# Mutations in a nanobody designed against a glutamyl-tRNA amidotransferase

Target, a Lachnospiraceae glutamyl-tRNA amidotransferase (possibly one domain of it): MIIVDVNVFILDKFYDFELNEDAKVKEVIEEIVHMVEQKEKTAFTGDIKDMILVDNFRKDILNPDYTLAQQGIDSGWNLSLV

Starting nanobody, numbered sequentially along the chain: EVQLVESGGGLVQPGGSLRLSCAASGRTDSIHVVGWFRQAPGKGRELVASIYMRSGSPYYPDSVEGRFTISRDNAKRMVYLQMNSLRAEDTAVYYCAAVEVTSGGRASEYWGQGTQVTVSS

Backbone model:
């Protein structure tokens, strides 16, 4: 488990999430969406397949088929869900 | 680079309608998502609608209560916000913002300068 700061573009809000660094990014995206929907008590997306996760330090799109750990993401990283 | 320019704001009576436009110029082929945001004086900025440019899939927060519709015209490089049944609390500066995703796997965020919407009797 790692703790990262995630900027959710469509909400214009930052969240701190505890994420499993060994999960594939596509699974991480689903988990972030679920947690935001619970936190905001709203249906926030129509199609998760459109969403991407961005590494804000490197300005790189994270590959959805690899894990956060495989892509060098660790605690204290800043990400964007767009 | 992507440049965004909002238009269509103005003064309208409660219950009225406005259509906002967001014109994109520059390298618009790689725009991934566009959102309309608003900010009233003394309040935080909030999303009112977004659309994924490839799929056309829209999203609306509950706060707009089904009164707003986002749409796109990819050929004209335009994104629109139709606002109906306007209320005093919709008074704000409305911004369009976009995330561009390049073929090199990089993402960039761009914001327009905003257009004022005032709902007043």
């Amino acid at each position: 488990m790692i703790i990262v700061d995630v900027n959710v573009f469509i909400l214009d809000k930052f969240y701190d999430f505890e994420l499993n660094e060994d999960a594939k990014v596509k699974e991480v995206i689903e988990e972030i969406v679920h947690m935001v929907e619970q936190k905001e008590k709203t249906a926030f997306t129509g199609d998760i397949k459109d969403m991407i996760l961005v590494d804000n330090f490197r300005k790189d799109i994270l590959n959805p088929d690899y894990t956060l750990a495989q892509q060098g993401i660790d605690s204290g990283w800043n990400l964007s869900l767009v | 680079e992507v440049q965004l320019v909002e238009s269509g704001g103005g003064l309208v009576q409660p219950g009225g309608s406005l259509r906002l436009s967001c014109a994109a110029s520059g390298r618009t082929d790689s725009i991934h998502v566009v959102g309309w945001f608003r900010q009233a004086p003394g309040k935080g900025r909030e999303l009112v609608a977004s659309i994924y440019m490839r799929s056309g899939s829209p999203y609306y927060p509950d706060s707009v209560e089904g009164r707003f519709t986002i749409s796109r015209d990819n050929a004209k490089r335009m994104v629109y916000l139709q606002m109906n049944s306007l209320r005093a609390e919709d008074t704000a500066v409305y911004y369009c913002a976009a995330v561009e995703v390049t073929s090199g796997g990089r993402a960039s965020e761009y914001w327009g300068q905003g257009t004022q919407v005032t709902v007043s009797s």

All structures and binding changes come from a structure prediction model's assessment of each variant, and none is measured.

Trial 1. V101Y and G105L change two residues of the binder's CDR3. V101 rests against target I61, and G105 forms a backbone hydrogen bond with the same residue. Predicted binding is essentially unchanged, so the starting design remains the running best. Y101 and L105 repeat the old interactions, while binder A107 trades target V54 for I61. The added bulk appears to find no new surface to cover.

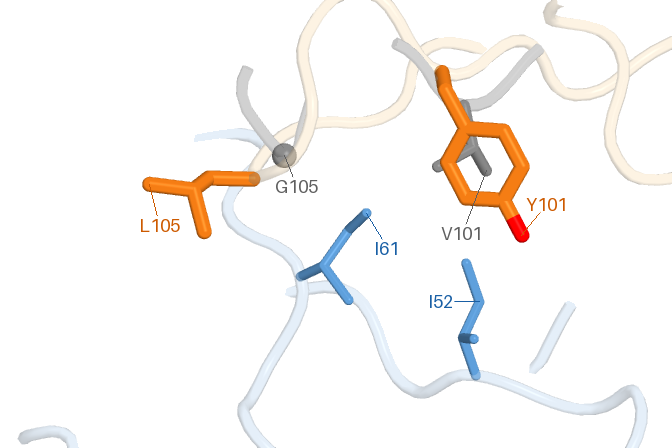
V101Y and G105L near target I52 and I61, with old side chains in gray, new ones in orange and target residues in blue. Each close-up shows one of several predicted models, with close polar atoms joined by dashes; the text counts only contacts that most of the models share.

Trial 2. S55N replaces a CDR2 serine that hydrogen-bonds to target D50. Predicted affinity falls, and the mutation is dropped. N55 still bonds to D50, and binder R54 gains a salt bridge to it, so the contacts do not explain the loss.

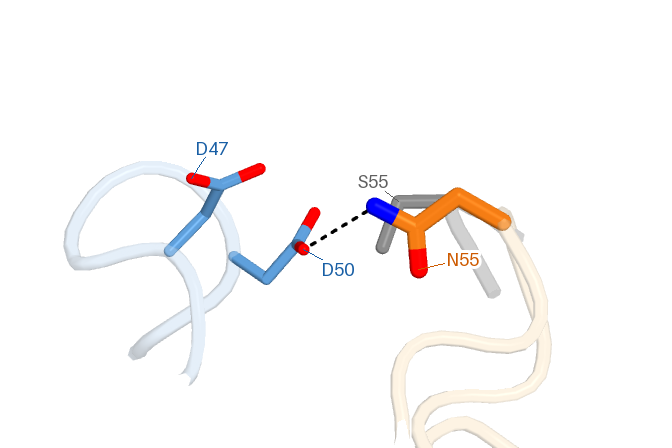
S55N with target D47 and D50.

Trial 3. Y52D removes a CDR2 ring that lies against target D50 and V82. Computed binding goes down, and tyrosine stays. D52 hydrogen-bonds to target T45 instead, and binder H32 in CDR1 loses its hold on V82 and its bond to the D50 backbone. A short, negative side chain probably suits neither the nonpolar V82 nor the acidic D50.

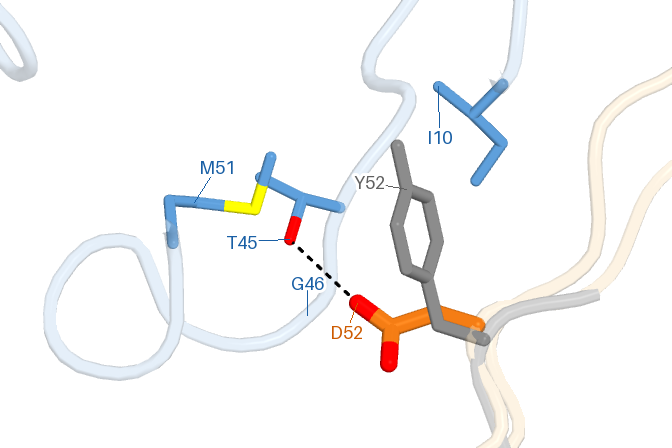
Y52D with target I10, T45, G46 and M51, the old binder overlaid on the new pose.

Trial 4. V101M lengthens the CDR3 side chain that touches target I61. The mutation is predicted to strengthen binding, and the variant becomes the running best. M101 reaches both I52 and I61 of the target, and binder A107 also gains contact with I61. Flexible, nonpolar methionine seems able to span the two isoleucines, which the tyrosine of trial 1 does not.

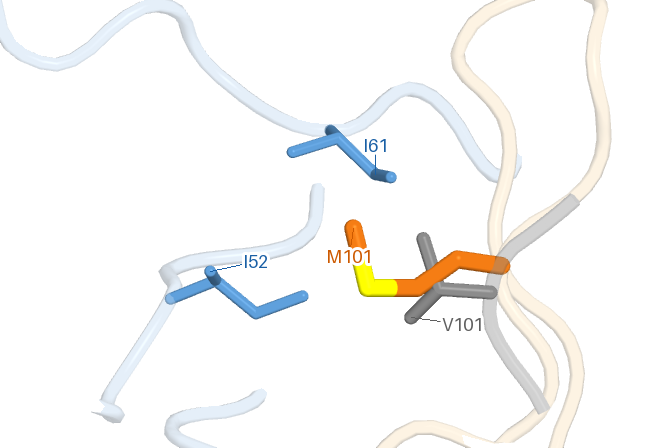
V101M with target I52 and I61.

Trial 5. G105A and A107L enlarge two CDR3 residues. G105 has a backbone hydrogen bond to target I61, while A107 touches target V54 and I61 and bonds to the K59 backbone. Predicted affinity rises, and both mutations join M101 in the running best. A105 now sits against target K59, D60 and I61, and L107 bridges V54 and V82. Better nonpolar coverage may outweigh the lost backbone bonds and a lost salt bridge between binder R106 and target D60, though this trial cannot divide the credit between the mutations.

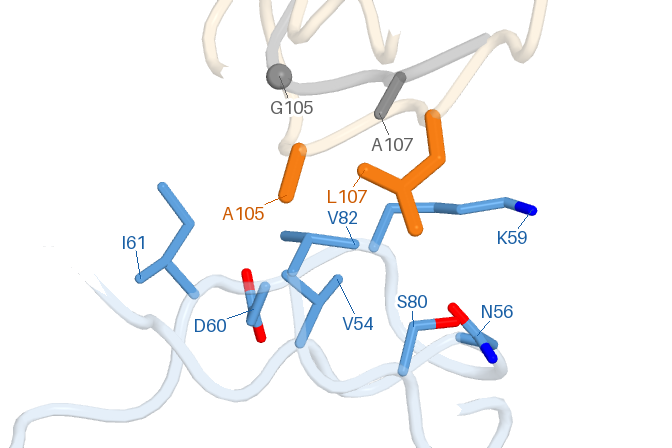
G105A and A107L with target V54, K59, D60, I61 and V82, the old binder overlaid on the new pose.

Trial 6. S57P alters a CDR2 serine that hydrogen-bonds to target D50, and A105T alters the alanine lying along target K59, D60 and I61. Predicted binding is much weaker, and neither is kept. The pose shifts, with P57 meeting target T45 and T105 retaining only a backbone bond to I61. Binder F37 and L47 both leave target I10. Proline may constrain CDR2, or branched threonine may fit poorly in CDR3, but the effects are not separated.

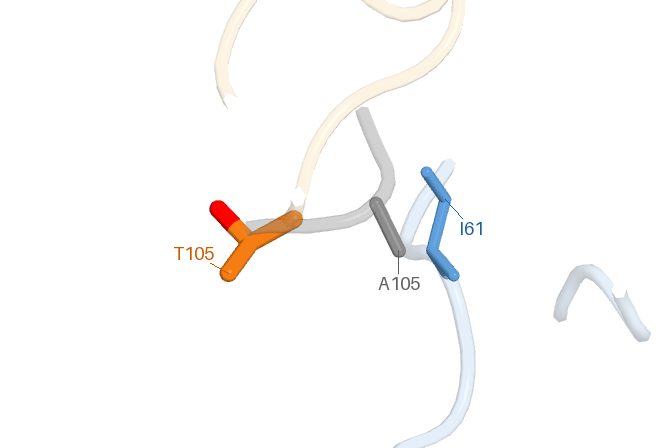
A105T with target I61, the old binder overlaid on the new pose.

Trial 7. L107V shortens the CDR3 residue that spans target V54 and V82. Computed binding goes down sharply, so leucine stays. V107 contacts V54 and I61 and bonds to the K59 backbone, much as alanine did, but misses V82. The pose shifts, and binder F37 again loses target I10. Leucine's reach to V82 probably helps seat the whole nanobody.

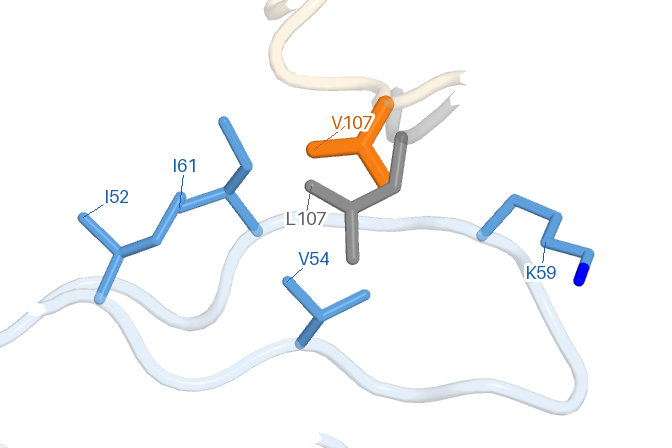
L107V with target I52, V54, K59 and I61, the old binder overlaid on the new pose.

Trial 8. G104N adds a side chain to a CDR3 glycine that only grazes target K59 and D60. By the model, the variant is far less likely to bind, and it is discarded. N104 makes no lasting contact, and distant interactions with target I10, G46 and M51 disappear. Glycine may allow a loop shape that asparagine disfavors, although the contacts do not establish this.

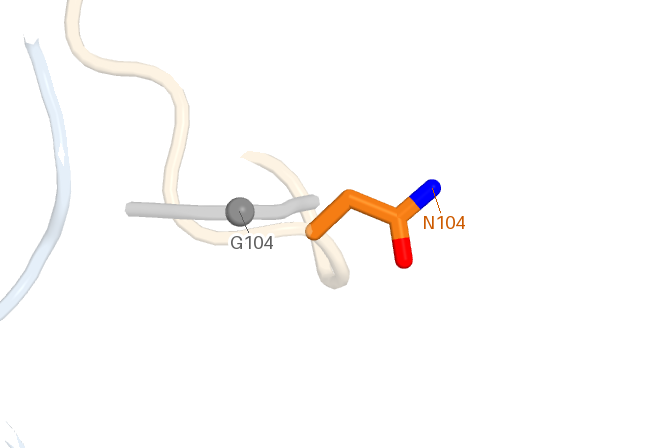
G104N, with no target residue close enough to be drawn and the old binder overlaid on the new pose.

Trial 9. Y52V puts a small, branched residue in place of the CDR2 tyrosine, which now covers target D50, M51 and V82. Predicted affinity falls steeply, and the running best is unchanged. The model cannot place this variant on the target with confidence, so its contacts cannot be interpreted. Valine may simply be too small to fill the site.

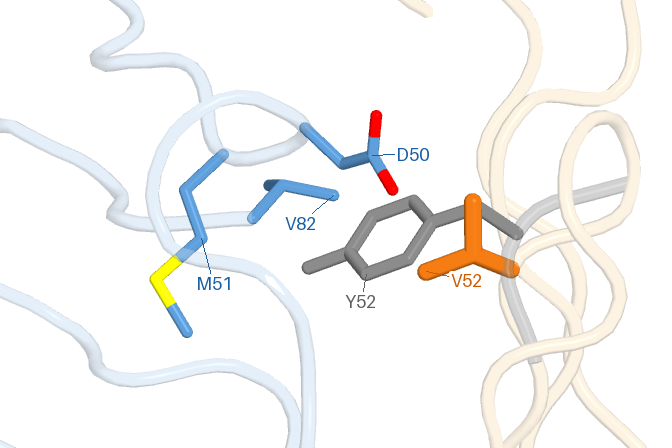
Y52V with target D50, M51 and V82.

Trial 10. Y59L replaces a CDR2 tyrosine that touches target I10, F44, T45, G46, I48 and M51. Predicted binding is stronger, and this variant takes over as the running best. L59 keeps I10, F44 and G46, while binder framework residue D62 gains hydrogen bonds to target T42 and the A43 backbone. Binder S57 loses its bond to target D50. The smaller side chain plausibly preserves the key nonpolar contacts while letting the framework settle against this target loop.

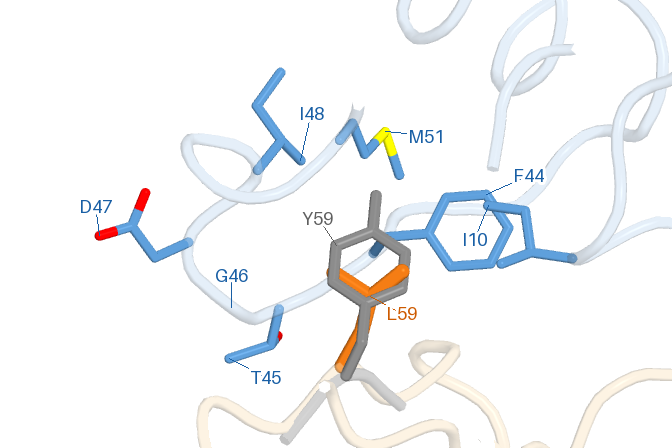
Y59L with target I10, F44, T45, G46, I48 and M51.

Trial 11. L59R introduces a charge where the leucine meets target I10, F44 and G46. It is predicted to weaken binding greatly, and L59 is retained. R59 hydrogen-bonds to the backbone of target G46 and D47 and touches M51, but leaves I10 and F44. Binder D62 and E65 also lose their bonds to target T42, A43 and T45. The new polar interactions appear to be a poor exchange for the hydrophobic contact and the framework bonds.

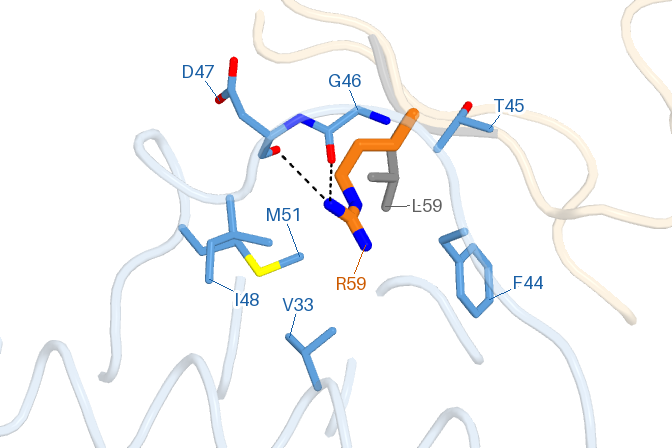
L59R with target F44, T45, G46, D47, I48 and M51.

Trial 12. Y52F removes the hydroxyl from the CDR2 ring that contacts target D50, M51 and V82. Computed binding holds about level, and the running best keeps tyrosine. F52 stays against D50 and M51 but not V82, and binder E65 loses target T45. The hydroxyl therefore seems dispensable.

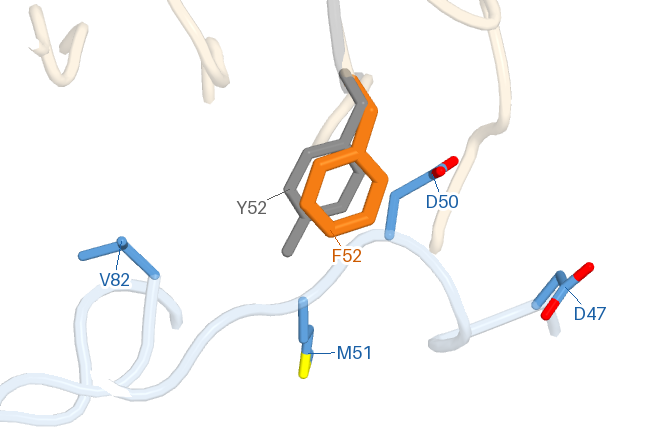
Y52F with target D47, D50, M51 and V82.

Trial 13. G35W enlarges a CDR1 glycine at the edge of contact with target F9, and Y52N replaces the tyrosine over target D50, M51 and V82. Predicted affinity falls heavily, and both are dropped. W35 contacts target F9 and I10, but binder V33 and F37 lose F9, and N52 keeps only D50. Tryptophan may crowd out the residues around F9, and asparagine may be too small and polar. Either could account for the loss.

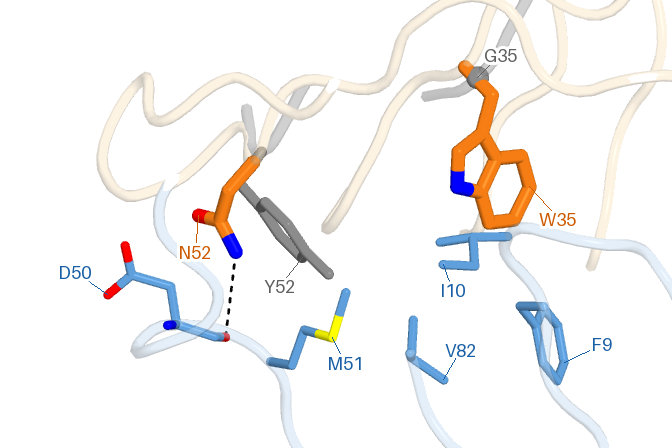
G35W and Y52N with target F9, I10, D50, M51 and V82.

Trial 14. M101V and A105G restore two original CDR3 residues. M101 touches target I52 and I61, and A105 touches target K59 and D60. Predicted binding shows little change, and the running best keeps M101 and A105. V101 now reaches both isoleucines, while G105 merely brushes the target. In this setting, methionine's extra length seems unnecessary. Together with trial 7, the result suggests that L107 matters more than A105.

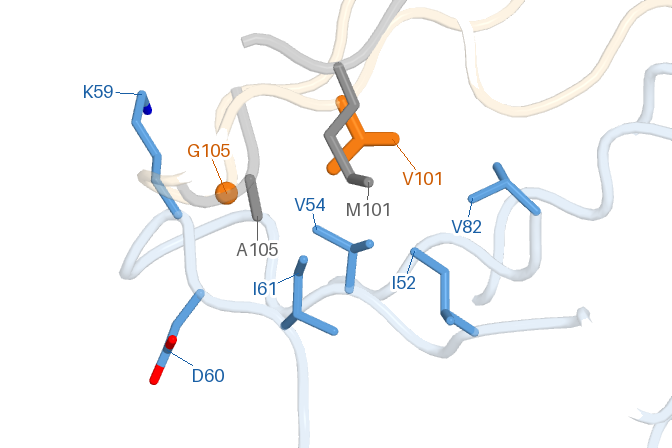
M101V and A105G with target I52, V54, K59, D60 and I61.

Trial 15. V34I slightly enlarges a CDR1 residue that makes only marginal contact with target F9. The variant is about as likely to bind, by the model, and is not adopted. I34 has no persistent target contact, so its extra carbon probably lies away from the interface.

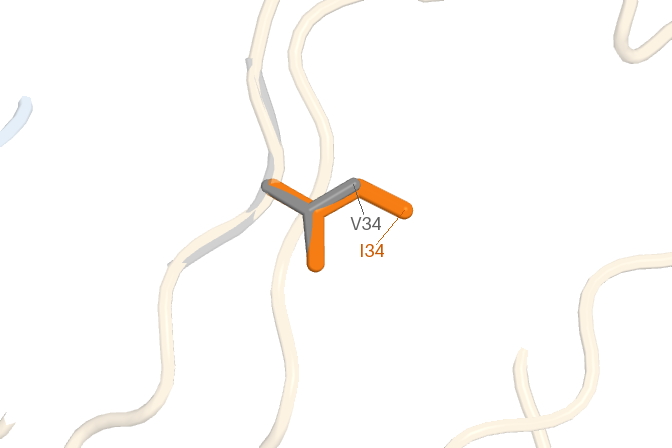
V34I, with no target residue close enough to be drawn.

Trial 16. Y52I puts a nonaromatic, hydrophobic side chain in place of the ring over target D50, M51 and V82. Predicted affinity is roughly the same, and tyrosine again stays. I52 on the binder contacts only target D50, so a ring is apparently not required. Sufficient nonpolar bulk may be what counts, although the contacts do not explain why isoleucine fares so differently from valine.

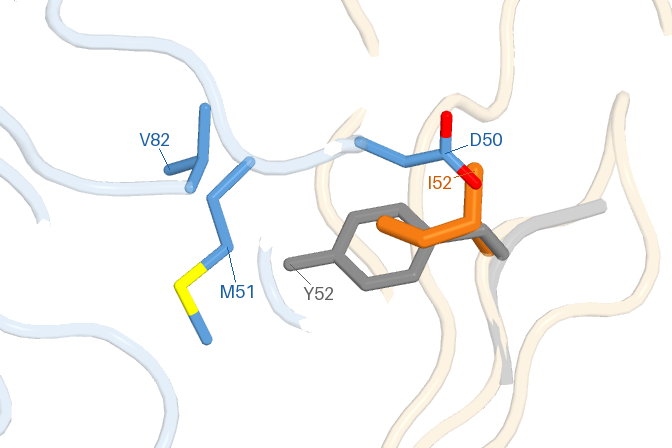
Y52I with target D50, M51 and V82.

Trial 17. V33Y enlarges a CDR1 valine that sits against target F9. Computed binding goes down by a large margin, and valine is kept. Y33 touches target F9, I10 and V82 and hydrogen-bonds to the backbone of F9 and I10. However, binder F37 loses F9, and binder H32 loses target I52 and its bond to V82. As may happen in trial 13, a large ring near F9 seems to displace its neighbors.

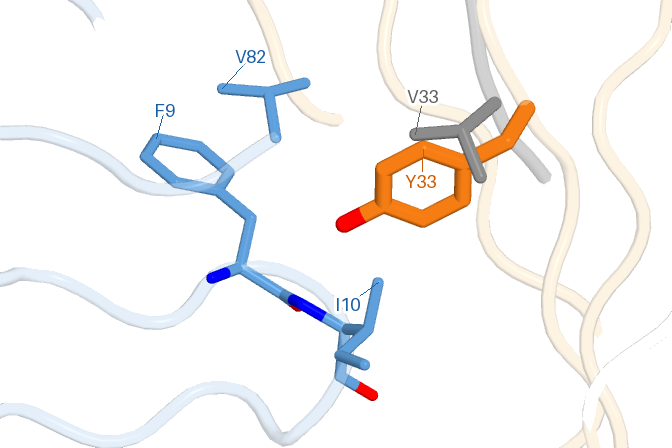
V33Y with target F9, I10 and V82.

Trial 18. S55V and S57P replace two CDR2 serines. S55 hydrogen-bonds to target D50, while S57 lies only loosely near target D47 and D50. Predicted binding is far weaker, and neither mutation is carried forward. V55 cannot form the side-chain bond, P57 rests against D47, and binder D62 and E65 lose bonds to target A43 and T45. The lost D50 bond and a stiffened loop are both plausible causes. S57P also appears in trial 6, but is never tested alone.

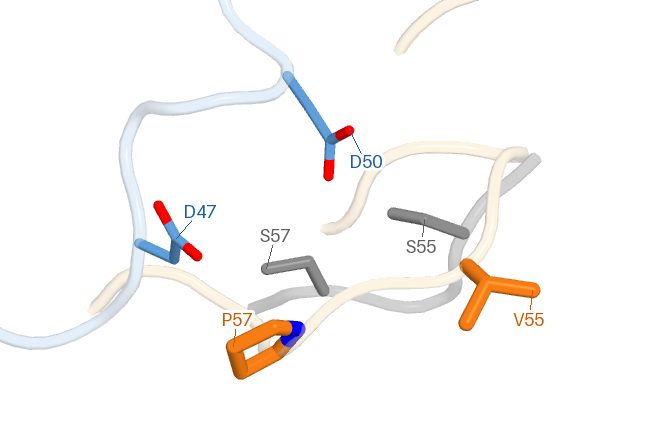
S55V and S57P with target D47 and D50.

The best design overall comes from trial 10 and carries Y59L, V101M, G105A and A107L. Its interface is modelled with confidence, and its predicted binding is far stronger than that of the starting design.

Final nanobody: EVQLVESGGGLVQPGGSLRLSCAASGRTDSIHVVGWFRQAPGKGRELVASIYMRSGSPLYPDSVEGRFTISRDNAKRMVYLQMNSLRAEDTAVYYCAAVEMTSGARLSEYWGQGTQVTVSS

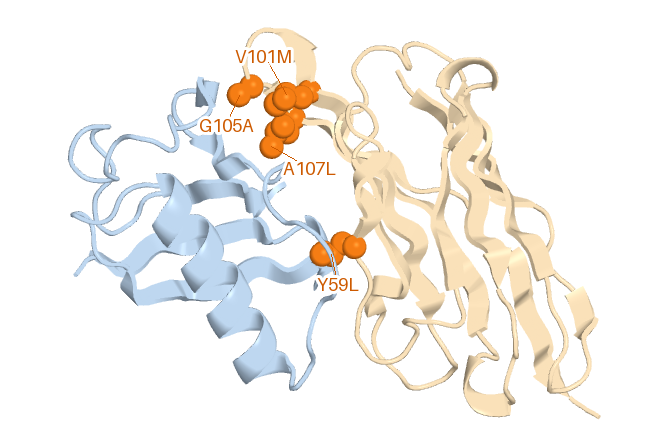
The final complex, with the target in pale blue, the binder in pale orange and the side chains that differ from the start as orange spheres.

The predictions favor a binder that covers the target's nonpolar surface with closely fitted side chains. Target F9 is surrounded by binder V33, F37, A97, V99 and E109, and target I10 by binder F37, L47 and L59. Target I52, V54, I61 and V82 form another patch, met by binder H32, V99, M101 and L107. On the binder, the preferences are leucine at 107, methionine or valine at 101, leucine at 59, and a sizable hydrophobic residue such as tyrosine, phenylalanine or isoleucine at 52. Polar contacts border these patches: binder R45 pairs with target D12, binder S55 with target D50, and binder D62 and E65 with the target loop from T42 to T45.

The predictions disfavor tyrosine at binder position 33, asparagine at 55 or 104, arginine at 59, valine at 107, and aspartate or valine at 52. Tryptophan at 35 and proline at 57 are also suspect, though each is tested only alongside another mutation. New hydrogen bonds do not appear to compensate for disturbing the existing hydrophobic fit.